A histidine on one of the helices of a DUF2218 domain-containing protein from Yersiniaceae offers a binder two things at once: a ring to lie against and nitrogens for hydrogen bonding. It belongs to a site that extends over helices, strands and loops, and that was the target of a 64-residue minibinder with three helices.

Target sequence: MFNSIAIVETPHAANYLRKLCIHWQQRFTVEFDTKSGTIDFGNGETTHISVTDRSLKICVSAPQKNCVNELEQIVEEHINRFSRKESLFFNWRMSD

Starting binder sequence: NPPPPFHTAESLRKSHRVKNLLLENYGREEAIRIAREDLEDSERDYGRDSDESKFYRSLLEDLQ

Predicted structure:
């Protein structure tokens, strides 16, 4: 199992968590509250998100490294749809 | 017109859960503001008839 983590500085993290979870609950199994959420894409692929007032922490997990890189891109693209008022920096760091 | 393959009970549970989450953490006035803004954003990004927009519209109606 491979993981990658990004910590994104933003005052709007709770909005991104909520919007992303509501978007993906239409298609996938999602559990969330105002502070965190987990999206289960199936096949061992998941995203866990947690927020503070100033940050958005994203952990993507997959059974293969190339799948982790694809999840990073998918999550980043979806969050960027919500961030029209600011530019976000995703400093992805893979954990072996 | 064929019957739609709905998960209506599941969709209602998700809507009820999100409604309660917003009310418990933000109160009614702020929950309505959040839902209204999210609906506007969803209609712009995914269209008025998207599953996301239908979800937010139902949520806003239930909060009001």
């Amino acid at each position: 199992m491979f993981n990658s983590i990004a910590i994104v500085e933003t005052p709007h993290a709770a909005n991104y968590l909520r919007k992303l979870c509501i978007h993906w609950q239409q298609r996938f199994t999602v559990e969330f509250d105002t502070k965190s959420g987990t999206i289960d894409f199936g096949n061992g692929e998941t995203t866990h998100i947690s927020v503070t007032d100033r940050s958005l922490k994203i952990c993507v997990s997959a059974p293969q490294k190339n799948c982790v890189n694809e999840l990073e891109q998918i999550v980043e693209e979806h969050i960027n749809r919500f961030s029209r008022k600011e530019s976000l920096f995703f400093n992805w760091r893979m954990s072996d | 017109n064929p019957p739609p393959p709905f998960h209506t009970a599941e969709s209602l549970r998700k809507s009820h859960r999100v409604k309660n989450l917003l009310l418990e953490n933000y109160g009614r006035e702020e929950a309505i503001r959040i839902a209204r803004e999210d609906l506007e954003d969803s209609e712009r990004d995914y269209g008025r008839d998207s599953d996301e927009s239908k979800f937010y519209r139902s949520l806003l109606e239930d909060l009001q």

The structures and binding effects described here are computed estimates, and only experiments could confirm them.

In the starting model, the binder's first helix ran past target Gln25 and residues Phe32 to Thr34. Its second helix faced target Arg18, Lys19 and Arg84, and its third met target Ile22 and the histidine, His23. Each mutant was made from, and compared with, the best design so far, called the template.

Leu21Val, in the first helix, was predicted to impair binding severely. The leucine had rested against target Phe32, Asp33 and Thr34, whereas the mutant could not be placed on the target with confidence. Valine is a carbon shorter and less suited to helices, so it may have failed to span this patch.

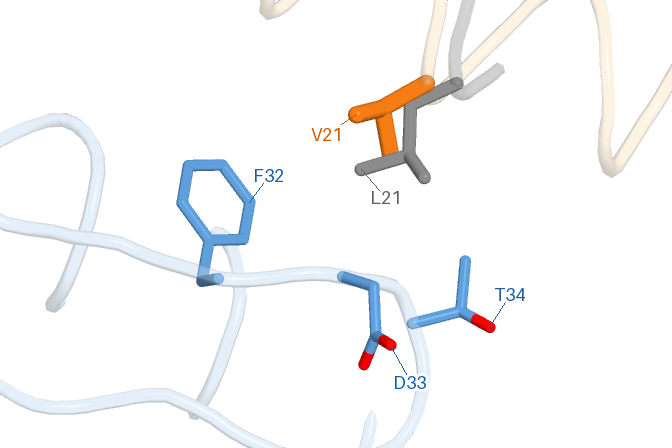
Leu21Val beside target Phe32, Asp33 and Thr34, with the old side chain in gray, the new one in orange and target residues in blue. Throughout, dashed lines are the polar contacts of just the one model drawn; the description keeps to bonds found in a majority of the models.

With Tyr46Met, in the second helix, predicted affinity rose. Tyrosine had both touched target His23 and hydrogen-bonded to it, and methionine kept only the nonpolar contact. Binder Asp51 and Glu52 also lost touch with target Gln26, and Glu52 lost a salt bridge to target Arg27. These losses do not explain a gain, although a flexible side chain may have fitted the histidine more comfortably. This mutant became the template.

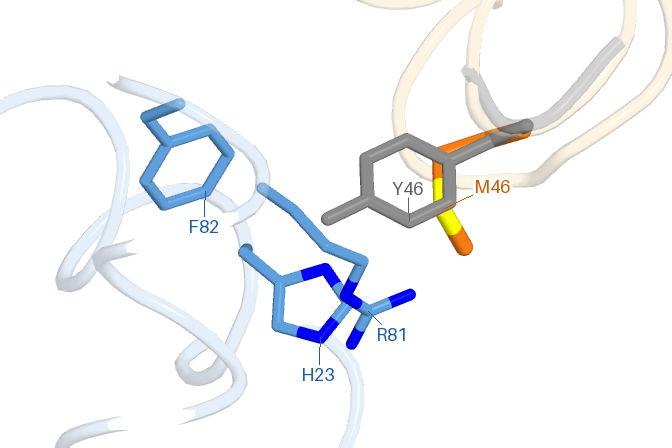
Tyr46Met with target His23, Arg81 and Phe82.

The Phe55Leu mutant was expected to be a much weaker binder. From the third helix, phenylalanine had covered target Ile22, which leucine only grazed. Elsewhere, binder Val18 shifted from target Phe32 to Ile22, binder Arg17 gained a salt bridge to target Glu31, and binder Asp38 lost one to target Lys19. Hydrophobic character alone was apparently no substitute for the broad ring.

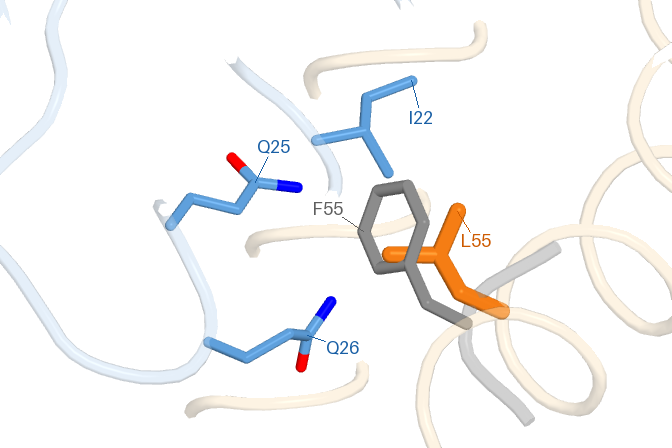
Phe55Leu with target Ile22, Gln25 and Gln26.

Pro3Lys left predicted binding essentially unchanged. Both residues, in the loop at the binder's N-terminus, only brushed target Gln26, so the position probably contributed little. The template kept its proline.

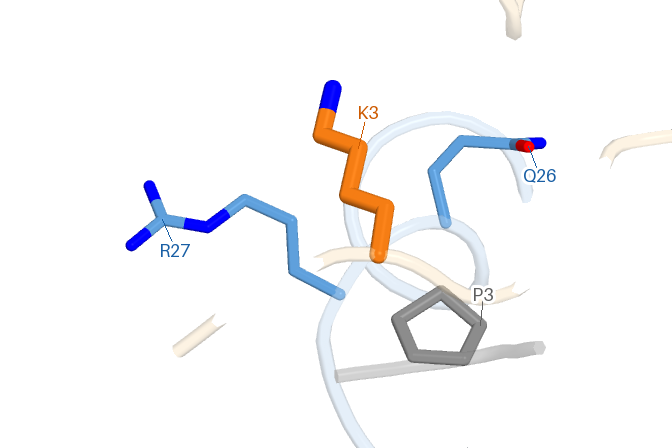
Pro3Lys near target Gln26 and Arg27, with the old binder laid onto the new pose.

Predicted affinity fell with Leu21Ile. Isoleucine made only glancing contact with target Phe32, Asp33 and Thr34, and a new salt bridge from binder Arg17 to target Glu31 did not compensate. Isoleucine is as large as leucine but, like valine, branches next to the backbone, which suggests that shape mattered here.

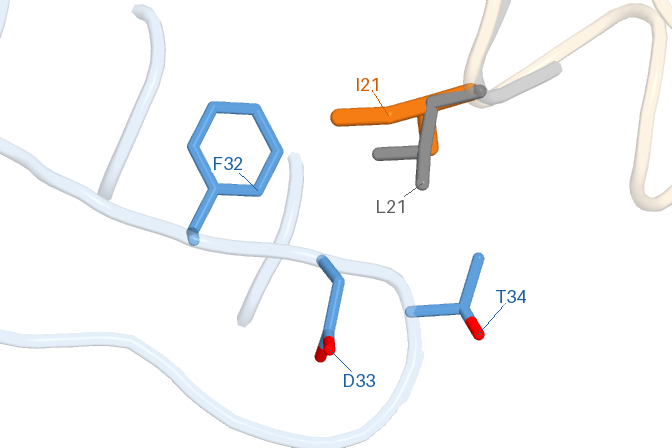
Leu21Ile with target Phe32, Asp33 and Thr34.

Asp38Leu was predicted to bind far worse. The aspartate, in the second helix, had formed salt bridges with target Arg18 and Lys19, and without it no reliable complex emerged. Leucine would leave these positive charges facing a side chain unable to pair with either, a likely cause of the loss.

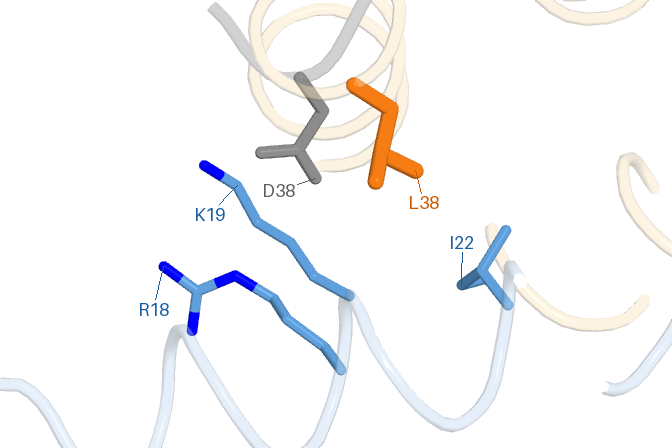
Asp38Leu with target Arg18, Lys19 and Ile22.

Ile34Val lowered predicted affinity sharply. Both side chains, one turn earlier on the same helix, lay against target Arg18, so the contacts do not account for so large an effect. The missing carbon may have helped to cover the arginine or to support the binder's own fold.

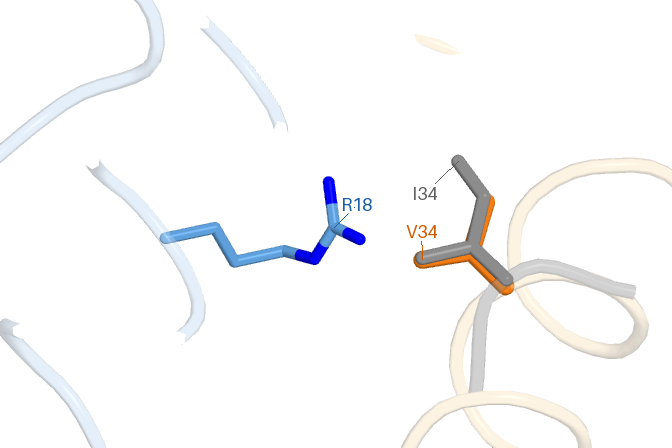
Ile34Val beside target Arg18.

Tyr26Phe, in the first helix, was predicted to impair binding. The ring stayed against target Thr34, and only the hydroxyl was removed. That group had made no hydrogen bond to the target, leaving the reason for the decline unclear.

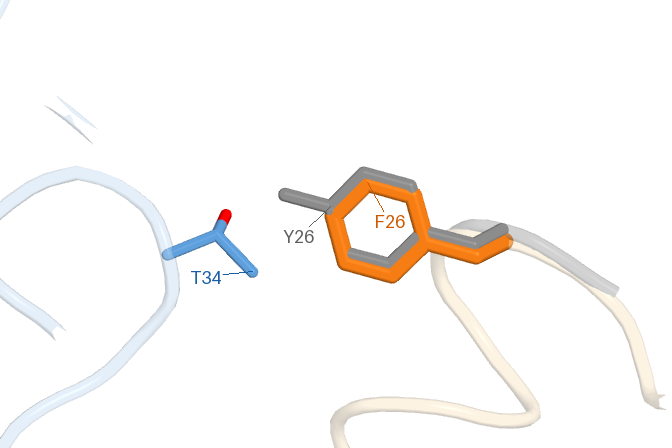
Tyr26Phe beside target Thr34.

The Glu52Asp mutant was expected to be a stronger binder. Like glutamate, the shorter acid in the third helix touched target His23 and hydrogen-bonded to it. Binder Met46 now reached target Phe82, although binder Asp38 lost its salt bridge to target Lys19. Aspartate may have held the histidine with less loss of side-chain freedom while letting the methionine settle closer. It was carried forward alongside Met46.

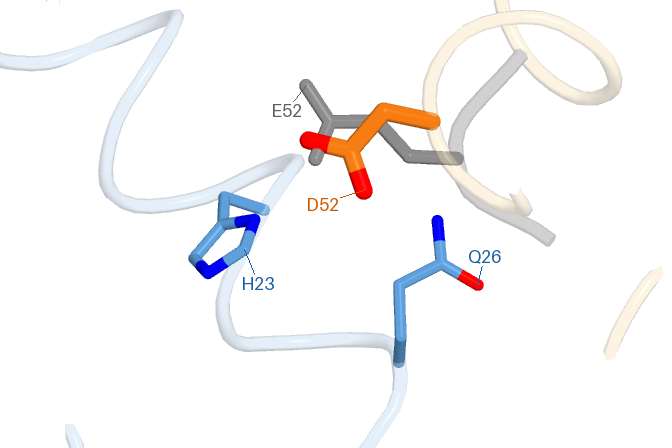
Glu52Asp with target His23 and Gln26.

Asn25Glu made no appreciable difference to predicted affinity. Asparagine, in the first helix, had simply touched target Thr34, while glutamate added a hydrogen bond to it and a salt bridge to target Lys35. However, binder Leu21 and Tyr26 drew away from that threonine, and binder Asp38 from target Lys19. The gains and losses may have cancelled, and the template stayed as it was.

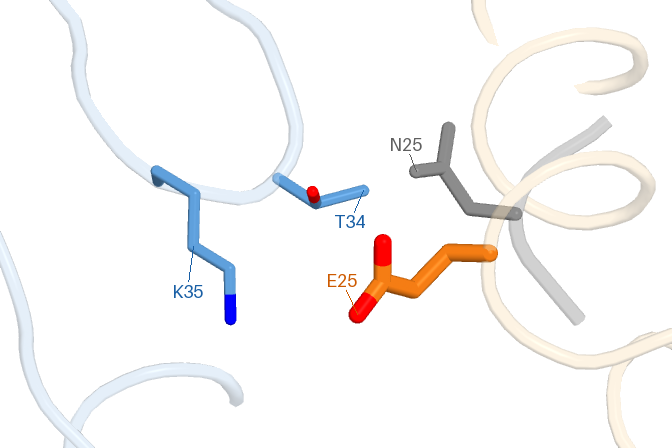
Asn25Glu with target Thr34 and Lys35.

For Phe55Ser, the prediction was weaker binding. The small polar serine scarcely reached target Ile22, and a new hydrogen bond from binder Asp52 to target Gln26 did not make up for it. As with leucine, the likely cost was uncovering the isoleucine, though the contacts do not show why serine, on a different template, suffered less.

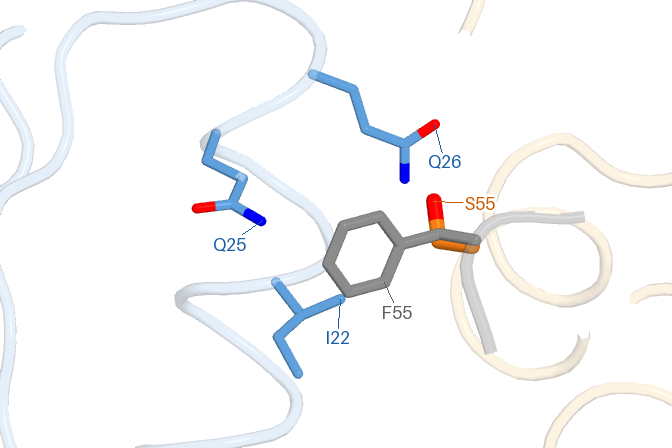
Phe55Ser with target Ile22, Gln25 and Gln26.

At the next position, Tyr56Phe was predicted to bind worse. Either ring sat against target Ile22, and no other contact changed. The hydroxyl may have served the binder's own structure or its contact with water, but the interface offered no explanation.

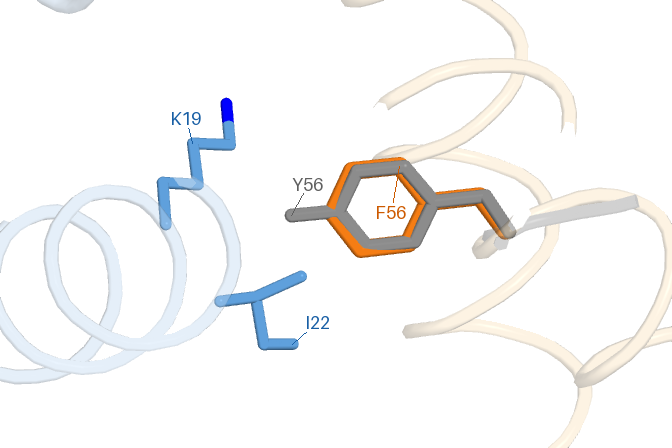
Tyr56Phe with target Lys19 and Ile22.

Leu22Tyr brought a steep fall in predicted affinity. This first-helix leucine had hardly met target Arg18, and tyrosine pressed against it. At the same time, binder Lys14 lost its packing with target Gln25, binder Tyr26 with target Thr34, and binder Asp38 with target Lys19. The bulky ring probably made its one contact by pushing other parts of the interface apart.

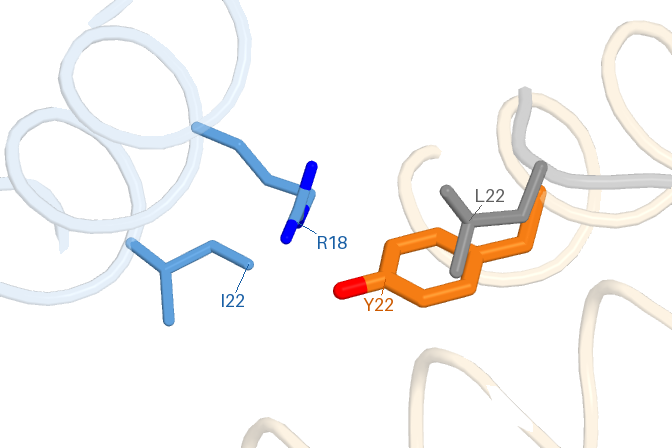
Leu22Tyr with target Arg18 and Ile22.

Asp52Arg was predicted to impair binding greatly. Arginine still touched and hydrogen-bonded to target His23, and it also reached target Phe82, which binder Met46 no longer did. It may have crowded out the methionine, and it reversed a charge opposite a surface rich in basic residues. Keeping the hydrogen bond was evidently not enough.

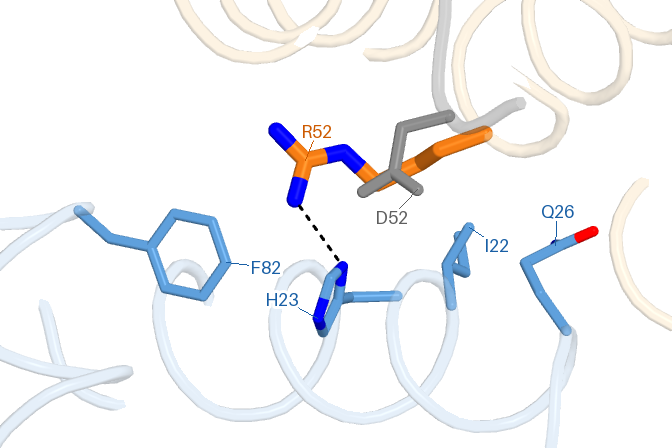
Asp52Arg with target Ile22, His23, Gln26 and Phe82.

A mutant combining Lys14Glu and Asp52Arg was expected to be a far weaker binder. In the template, first-helix Lys14 lay along target Gln25 and hydrogen-bonded to its backbone, while Asp52 held target His23. The mutant had no dependable binding position. Glutamate cannot donate the lysine's hydrogen bond, but Asp52Arg was already very damaging alone, so the cost of Lys14Glu could not be separated.

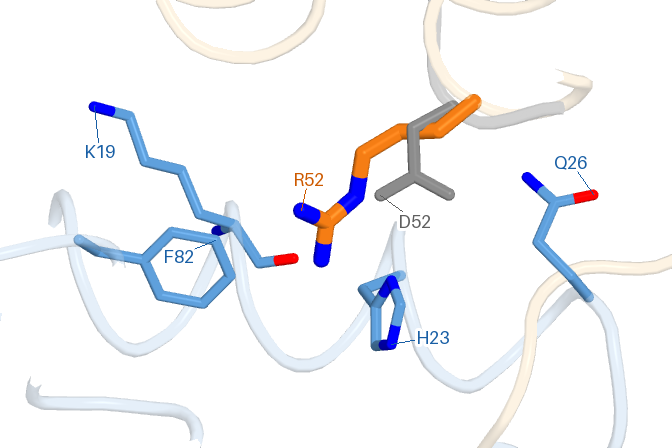
Asp52Arg with target Lys19, His23, Gln26 and Phe82, the double mutant being laid onto the earlier design's pose.

Leu21Val, now made in the template carrying Met46 and Asp52, was predicted to bind worse. This time the complex could be modelled. Valine kept the contact with target Asp33 but lost Phe32 and Thr34, and binder Asp38 slipped from target Lys19. The result supported the inference that this patch needed the reach of leucine.

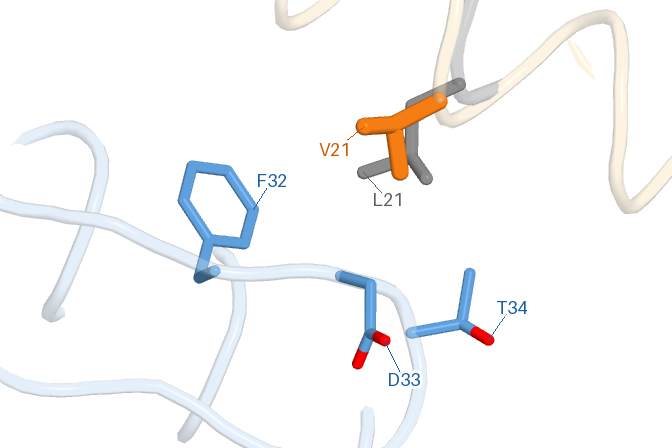
Leu21Val in the later template, with target Phe32, Asp33 and Thr34.

Together, Asn25Glu and Asp45Leu were predicted to improve binding. Glu25 again bonded to target Thr34 and Lys35, while binder Leu21 and Tyr26 lost contact with the threonine. In the second helix, Asp45 had been only marginally in touch with target Arg81 and Arg84, whereas leucine settled against target Phe82. Binder Asp41 also gained a salt bridge to target Arg84. Since Asn25Glu alone had been neutral on this template, the gain probably came from the leucine's hydrophobic contact, with or without help from the glutamate. Both mutations were kept.

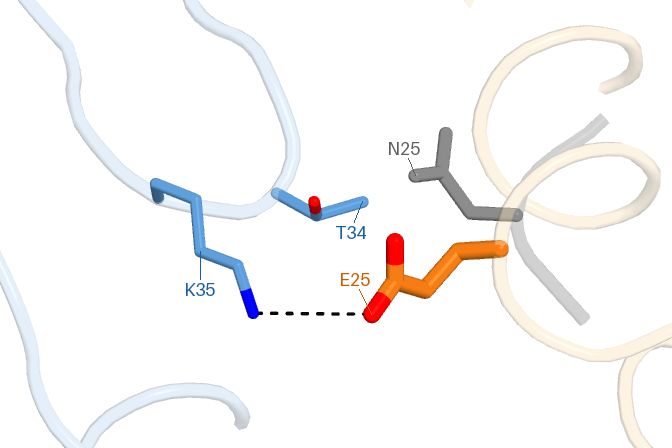
Asn25Glu in the double mutant, with target Thr34 and Lys35.

This mutant was the best design overall. It carried Asn25Glu, Asp45Leu, Tyr46Met and Glu52Asp, had a confidently modelled interface, and was predicted to bind far better than the starting design.

Final binder sequence: NPPPPFHTAESLRKSHRVKNLLLEEYGREEAIRIAREDLEDSERLMGRDSDDSKFYRSLLEDLQ

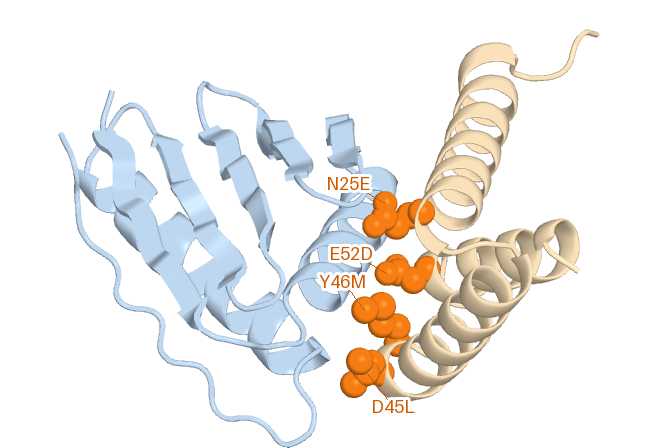
The whole final complex, with the target in pale blue, the binder in pale orange and the side chains that differ from the start as orange spheres.

For this target, the predictions favored a short acid at binder position 52 to hold target His23, with methionine at 46 and probably leucine at 45 covering target Phe82. They favored phenylalanine at 55 and tyrosine at 56 over target Ile22, and leucine at 21 against target Phe32 and Asp33. Target Arg18 was best met by isoleucine at 34 and aspartate at 38. Tyrosine was preferred to phenylalanine at 26, while positions 3 and 25 tolerated the changes tried. The predictions disfavored branching next to the backbone at 21, a bulky ring at 22, a shorter side chain at 34, loss of the acid at 38, arginine at 52 and loss of the ring at 55.